The surface this binder covers on RsbW, a bacterial serine-protein kinase, is made almost entirely of helices, with a bit of loop at one edge. The binder is a nanobody. All structures and outcomes here are what a structure prediction model expects, and real binding may differ.

Target sequence: MKDEIIVPAIFENLSVIAEFLQEKIKQEHLASRKAWELLLVTDEICSHIIQFRKYDKTIDKLKIIWKAFPDMVEIIIETNGIPFNPLELNSPEDKKEEEEESLGGMGIHLVKKMVDEIKYIRTNNSNILRLKKYRRSVRNKYDK

Starting nanobody: EVQLVESGGGLVQAGGSLRLSCVASGIDLKKKRHAWYRQPPGNERDWVATIFHDMTPEADSVKGRFTVSRDNAKNTLYLQMNSLEPEDTATYYCWDKFERIWGQGTLVTVSS

Predicted starting complex, target first:
């Protein structure tokens, strides 16, 4: 079973990414809350990257990498294109879309709270987002 | 043409139950992210619960009382609301992540 998947950066492939991650998460026996948090975080970030294609058409694929360690799991989201941090609201249109998604109960600011560590890296002409979730519980809004 | 249409709202006494429906057309609900939101009178929309593949996380304020489900054959999302409280009074909306659309809403009023 592969530890990575590459898909065209289109909304229709969000379900393919989710199925890939669901299989990996299932193998790790994570608590169901941690599982859905990882799936929602990844879906929201990938959605934001796909939306950004209206500003940079050279983004054509999403690479999702899964890594499991004894104390945590890591998801890496990698794209090509111009420097773009999907965690930031960089244009008036981003801010308008964040307002609409906040009405949907999920915006980038809420997504950041669902993982234990999240870091943007620009290197080798790629945009790389690293998500980490520890196997030991760190309380989040759904545990309180 | 993509549409979400909520129904099933109404007046109910505290402690009662209602089931809301959200019928989708022009999109396939299967395996996609959908959510229920509510807007209490004079307030902002609040997240209620989400369905995403096999997972149905819910807001703390409704935990254990509301259940989201989906009938793929009918292309319909449901919200089963039990043990209703006056604070649950709101217009309830379904939302589709993929198309970024909202339904028109259905009003739920919970009386004392």
């Amino acid at each position: 079973m592969k530890d990575e998947i590459i898909v065209p950066a289109i909304f229709e492939n969000l379900s393919v990414i989710a199925e890939f991650l669901q299989e990996k998460i299932k193998q790790e026996h994570l608590a169901s809350r941690k599982a859905w948090e990882l799936l929602l975080v990844t879906d929201e970030i990938c959605s934001h990257i796909i939306q950004f294609r209206k500003y940079d058409k050279t983004i054509d694929k999403l690479k999702i990498i899964w890594k499991a360690f004894p104390d945590m799991v890591e998801i890496i989201i990698e794209t090509n294109g111009i420097p773009f941090n999907p965690l930031e609201l960089n244009s008036p249109e981003d801010k308008k879309e964040e307002e609409e998604e906040s009405l949907g109960g999920m915006g980038i600011h809420l997504v950041k709270k669902m993982v234990d560590e999240i870091k943007y890296i620009r290197t080798n002409n790629s945009n790389i987002l690293r998500l980490k979730k520890y196997r030991r519980s760190v309380r989040n809004k759904y545990d309180k | 043409e993509v549409q979400l249409v909520e129904s099933g709202g109404g007046l109910v006494q505290a402690g009662g139950s209602l089931r809301l429906s959200c019928v989708a057309s022009g999109i396939d609900l299967k395996k996609k992210r959908h959510a229920w939101y509510r807007q209490p009178p004079g307030n902002e929309r609040d997240w209620v619960a989400t369905i995403f593949h096999d997972m149905t996380p819910e807001a703390d304020s409704v935990k254990g009382r509301f259940t989201v489900s989906r009938d793929n054959a009918k292309n319909t999302l449901y919200l089963q609301m039990n043990s209703l409280e006056p604070e649950d009074t709101a217009t309830y909306y379904c939302w589709d992540k993929f198309e970024r659309i909202w339904g028109q809403g259905t009003l739920v009023t919970v009386s004392s």

Residues are numbered sequentially along each chain, so nanobody positions don't follow an antibody numbering scheme. Edits are always on the nanobody, and each design is made from and compared with the best one so far, the baseline.

K31F replaces a lysine in CDR1 with an aromatic ring. The starting nanobody has no reliable placement on the target, so K31 has no known partners. In the K31F variant, the predicted interaction is about the same. The model still can't settle on a binding position, leaving no contacts to interpret, and the starting sequence remains the baseline.

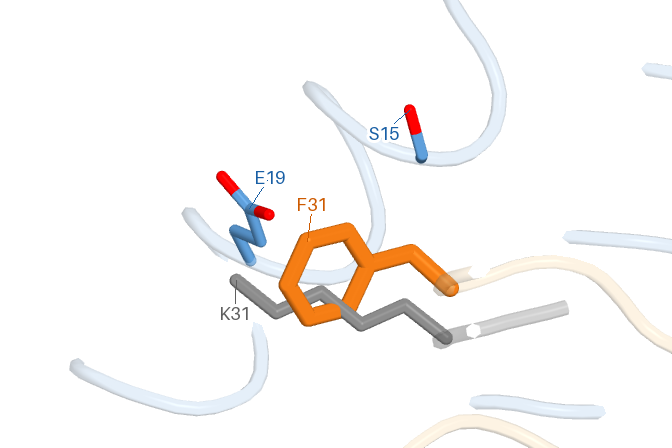
K31F near target S15 and E19, with the old side chain in gray, the new one in orange and target residues in blue. The close-ups each come from a single predicted structure, whose polar contacts are dashed; some don't hold up in repeat predictions, and the text doesn't count them.

M55Q/F98Y makes a CDR2 side chain more polar and adds a hydroxyl to a CDR3 ring. Neither old residue has contacts that can be trusted. For this pair, the prediction is that binding improves greatly. The nanobody now has a defined position, with Q55 against target W36. Y98 nestles among target F11, L14, D43 and S47, hydrogen bonds to D43, and makes a backbone hydrogen bond with Q51. Tyrosine plausibly suits a site that is greasy on one side and acidic on the other, though the edits arrive together and neither can take sole credit. Both go into the baseline.

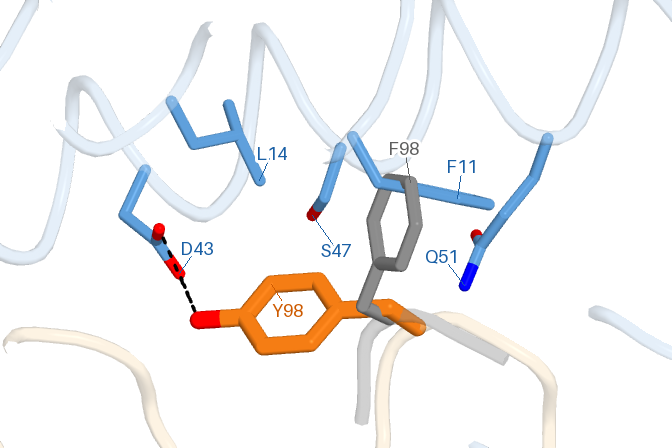
F98Y beside target F11, L14, D43, S47 and Q51, with the old binder laid onto the new pose.

Y98V puts a small branched side chain in place of the ring that spans target F11, L14, D43 and S47. The edit makes predicted binding far weaker, and the nanobody again lacks a reliable placement. Valine has neither the reach to fill that site nor a hydroxyl for D43, so Y98 is probably an anchor. It stays.

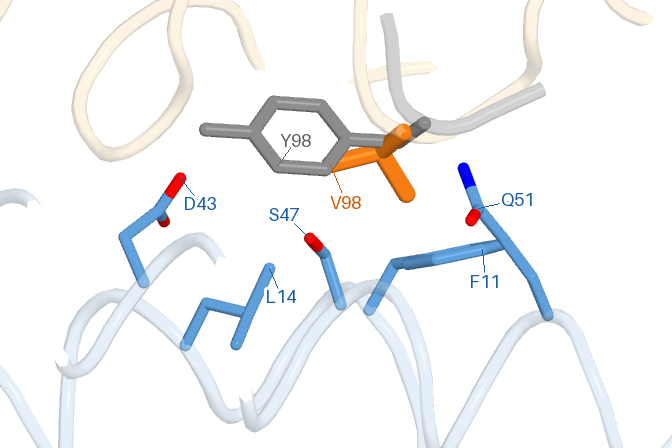
Y98V with target F11, L14, D43, S47 and Q51, the variant laid onto the earlier design's pose.

Q55M/R100N restores the methionine at 55, where glutamine touches target W36, and shortens a CDR3 arginine. R100 forms salt bridges with target D94 and E97, hydrogen bonds to Q51 and lies along Q51 and E93. In this variant, the modelled interaction is greatly weakened. M55 touches target W36 and L39, N100 has only a hydrogen bond to target E100, and the whole nanobody shifts, losing the backbone hydrogen bonds of its F52 and K97. Removing a positive charge from an acidic patch is the likelier cause, although the edits aren't separated. Both are dropped.

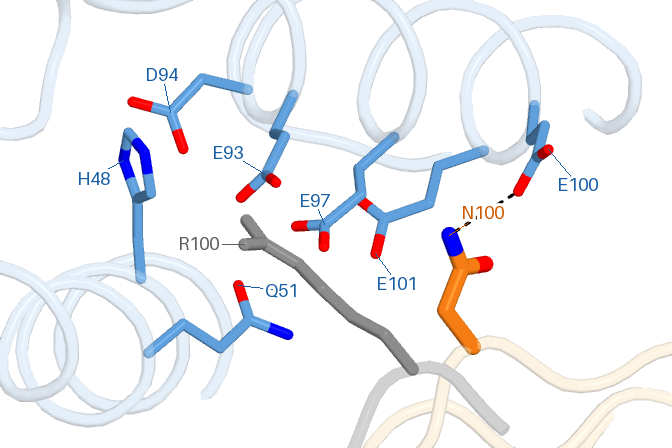
R100N among target H48, Q51, E93, D94, E97, E100 and E101.

H53I changes a CDR2 histidine that only grazes target A18, Q22, W36 and L39. The expected consequence is that binding improves. I53 settles against target L39, and salt bridges appear elsewhere, from nanobody K30 to target E19 and from nanobody R33 to target E101. An aliphatic side chain is a natural neighbor for leucine, and the better fit may help CDR1 seat itself. I53 joins the baseline.

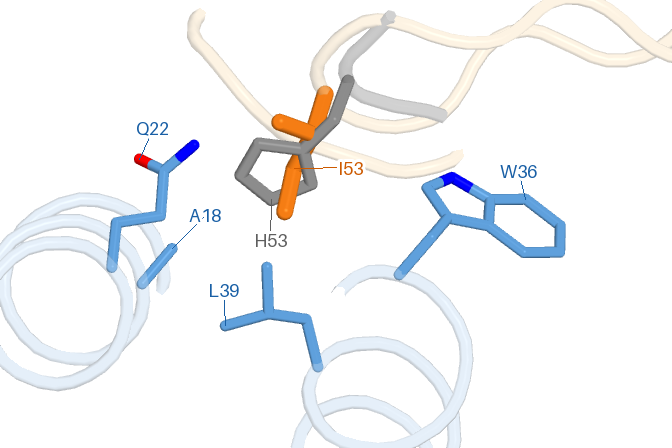
H53I next to target A18, Q22, W36 and L39.

K30G/Y98L removes the CDR1 lysine paired with target E19 and swaps the tyrosine bonded to target D43 and Q51 for leucine. Together they make computed binding much weaker. G30 has no lasting contact, while L98 still touches target F11 and L14 but loses D43, S47 and Q51. Nanobody K31, K32 and Y37 also lose contacts. Leucine seems to satisfy only the greasy half of the site, which fits the valine result, but the missing lysine may share the blame. The baseline is unchanged.

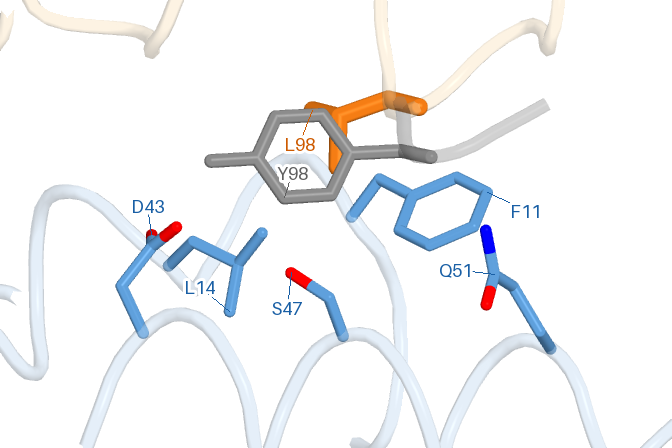
Y98L beside target F11, L14, D43, S47 and Q51.

K97L replaces a CDR3 lysine that forms salt bridges with target E44, E97 and E101, plus a backbone hydrogen bond with Q51. In the K97L variant, the predicted interaction is severely weakened. L97 holds on to nothing, the nanobody moves, and its K30 and K31 lose their contacts with target E19 and Q22. The lysine probably ties together acids from separate helices, which a hydrocarbon cannot do. K97 is kept.

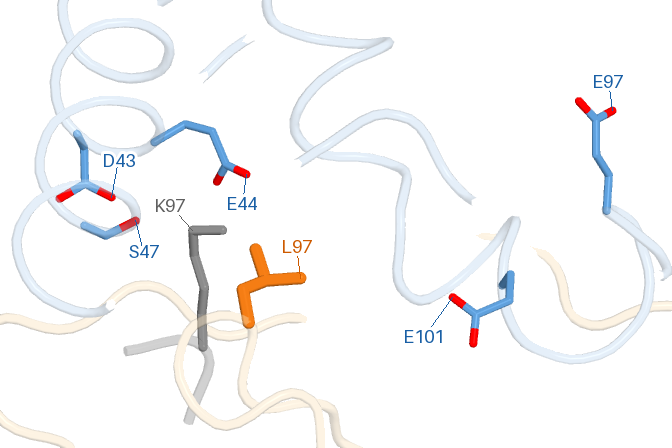
K97L facing target D43, E44, S47, E97 and E101.

G26D/T50P changes a CDR1 glycine with no steady partner and a CDR2 threonine that rests on target M106. Here the model predicts that binding worsens sharply, and it finds no dependable position for the nanobody. Proline at 50 could distort the strand leading into CDR2, while aspartate at 26 restricts the backbone and adds negative charge against an acidic target. Either could be responsible, and neither is carried forward.

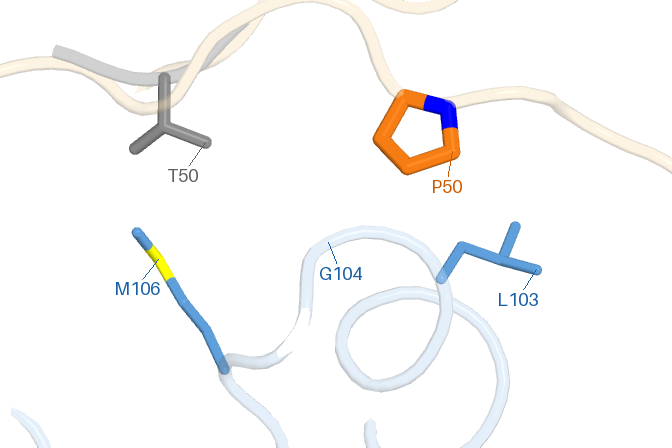
T50P near target L103, G104 and M106, the variant laid onto the earlier design's pose.

W95N shrinks a tryptophan at the base of CDR3 that lies against target E97 and E101. The edit makes expected binding weaker. N95 makes no steady contact. Nanobody Y37 picks up target E101, but K30 and K31 lose their hold on target E19 and Q22. Asparagine is probably too short to reach the glutamates as the indole does, so W95 stays.

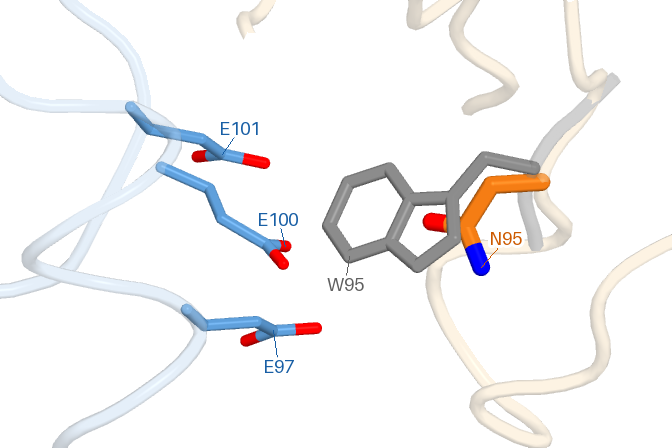
W95N with target E97, E100 and E101.

F52Y adds a hydroxyl to a CDR2 ring that sits among target W36, L39, L40 and D43, with a backbone hydrogen bond to W36. In the F52Y variant, the modelled interaction is essentially preserved. Y52 keeps all of this and adds a hydrogen bond to the backbone of target L39. Nanobody I53 gains a contact, while K32 and W95 lose theirs. The ring appears to do the work, with the hydroxyl bringing no net benefit, and the baseline keeps F52.

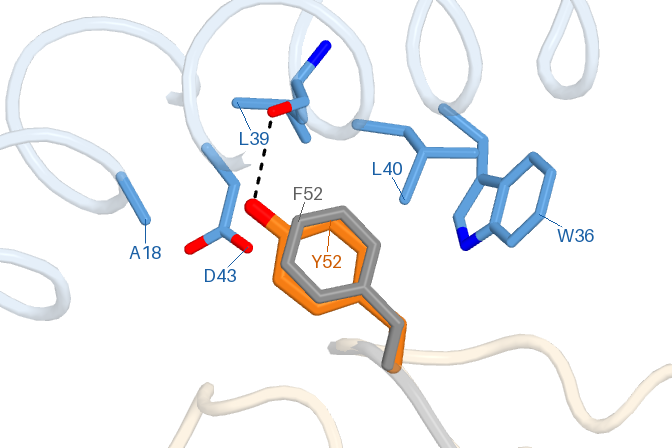
F52Y among target A18, W36, L39, L40 and D43.

K30N/R33V neutralizes two CDR1 residues. K30 pairs with target E19, and nanobody R33 lies on target L40 while forming salt bridges with D43, E44 and E101. The computed result is that binding worsens drastically, with no trustworthy placement left. The arginine's wider network makes it the stronger suspect, but this design can't apportion the loss. Both original residues stay.

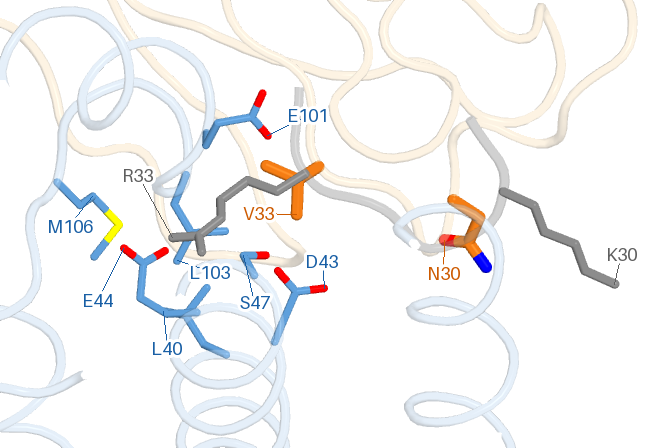
R33V from the K30N/R33V design, with target L40, D43, E44, S47, E101, L103 and M106.

E99Y changes a CDR3 glutamate that leans on target F11. It makes predicted binding stronger. Y99 touches the same F11, and nanobody K97 gains a hydrogen bond to target S47. Nanobody W95 trades its packing for a hydrogen bond to target E101, and K32 loses its bond to the backbone of target F11. A ring is probably a better partner for phenylalanine, and shedding a negative charge may help on such an acidic surface. Y99 enters the baseline.

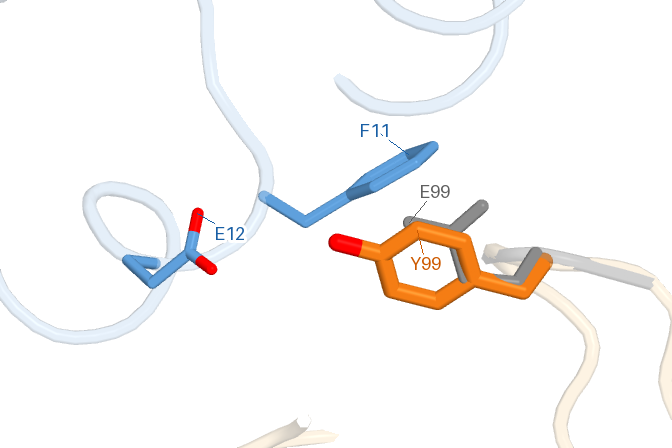
E99Y next to target F11 and E12.

R100K keeps the positive charge of the arginine that engages target Q51, E93, D94 and E97. In the R100K variant, the expected interaction is weakened. K100 retains only target E97, and nanobody R33 loses its salt bridge with target E101. Charge alone seems insufficient here, since arginine's broad guanidinium group can serve several partners at once. R100 stays.

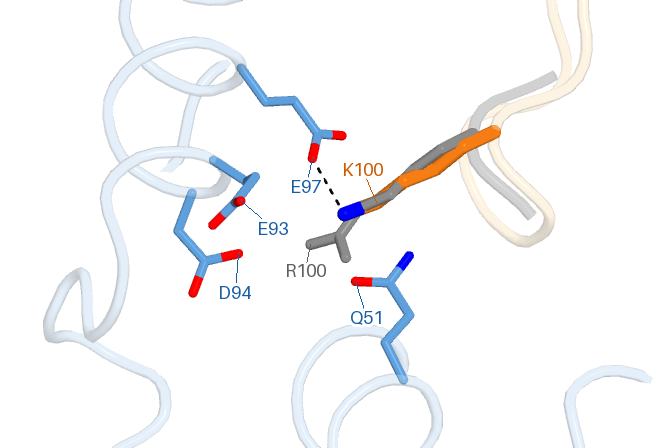
R100K beside target Q51, E93, D94 and E97.

K32N/P57I alters a CDR1 lysine that just brushes target F11, E12, L14 and S15, and a CDR2 proline resting on target W36. The prediction for this pair is that binding worsens greatly. N32 has no steady partner, while I57 touches target W36 and reaches M106 and M114. The nanobody shifts, pulling its K30 off target E19 and its K31 off S15 and A18. The bulkier isoleucine may tilt it, or the lysine's charge may matter more than its light contacts suggest. Neither edit is kept.

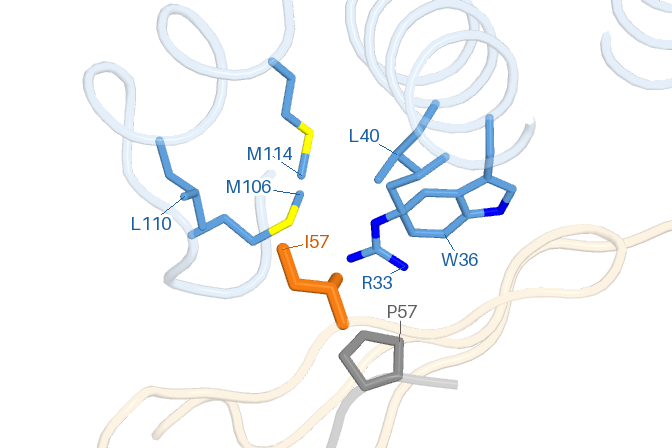
P57I with target R33, W36, L40, M106, L110 and M114.

F52V/R100Y removes the ring set among target W36, L39, L40 and D43, and puts tyrosine in place of the arginine bridging target D94 and E97. The pair makes modelled binding far weaker. V52 only skims target W36 and L40, and its backbone hydrogen bond is gone. Y100 hydrogen bonds to target Q51 and E97 but cannot form salt bridges. Both losses plausibly contribute, and the baseline stands.

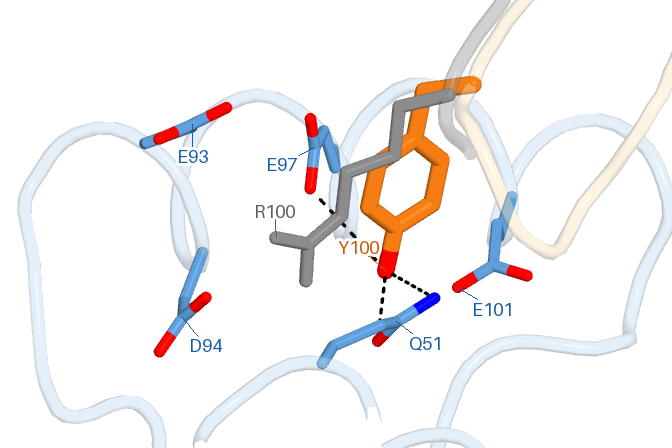
R100Y near target Q51, E93, D94, E97 and E101.

The best design overall is H53I/M55Q/F98Y/E99Y, which has a confidently modelled interface and is predicted to bind far better than the start.

Final nanobody: EVQLVESGGGLVQAGGSLRLSCVASGIDLKKKRHAWYRQPPGNERDWVATIFIDQTPEADSVKGRFTVSRDNAKNTLYLQMNSLEPEDTATYYCWDKYYRIWGQGTLVTVSS

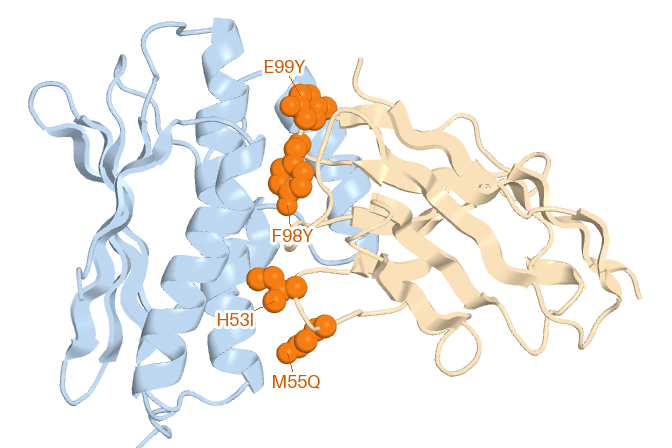
The whole final complex, with the target in pale blue, the binder in pale orange and the side chains that differ from the start as orange spheres.

For this target, the predictions favor long, positively charged side chains facing the acids, with aromatic rings on the hydrophobic patches between them. That means nanobody K97 for target E44 and E97, and arginine specifically at 100 for target D94 and E97. Nanobody R33, facing target D43, E44 and E101, and K30, facing target E19, also look worth keeping, though neither is tested alone.

Position 98 does best with tyrosine, which covers target F11 and L14 while bonding to D43. Tyrosine is also preferred to glutamate at 99, and tryptophan to asparagine at 95. Around target W36 and L39, the model favors phenylalanine or tyrosine at 52 and isoleucine at 53, with Q55 and P57 alongside. Nanobody T50 and the framework residues Y37 and W47 cover the target from E100 to M106.

The predictions argue against neutralizing the basic residues, shrinking the rings to aliphatic side chains and, less certainly, putting proline at 50. They also give no reason to chase extra contacts for their own sake, since a new hydrogen bond or a longer reach can come with losses elsewhere in the interface.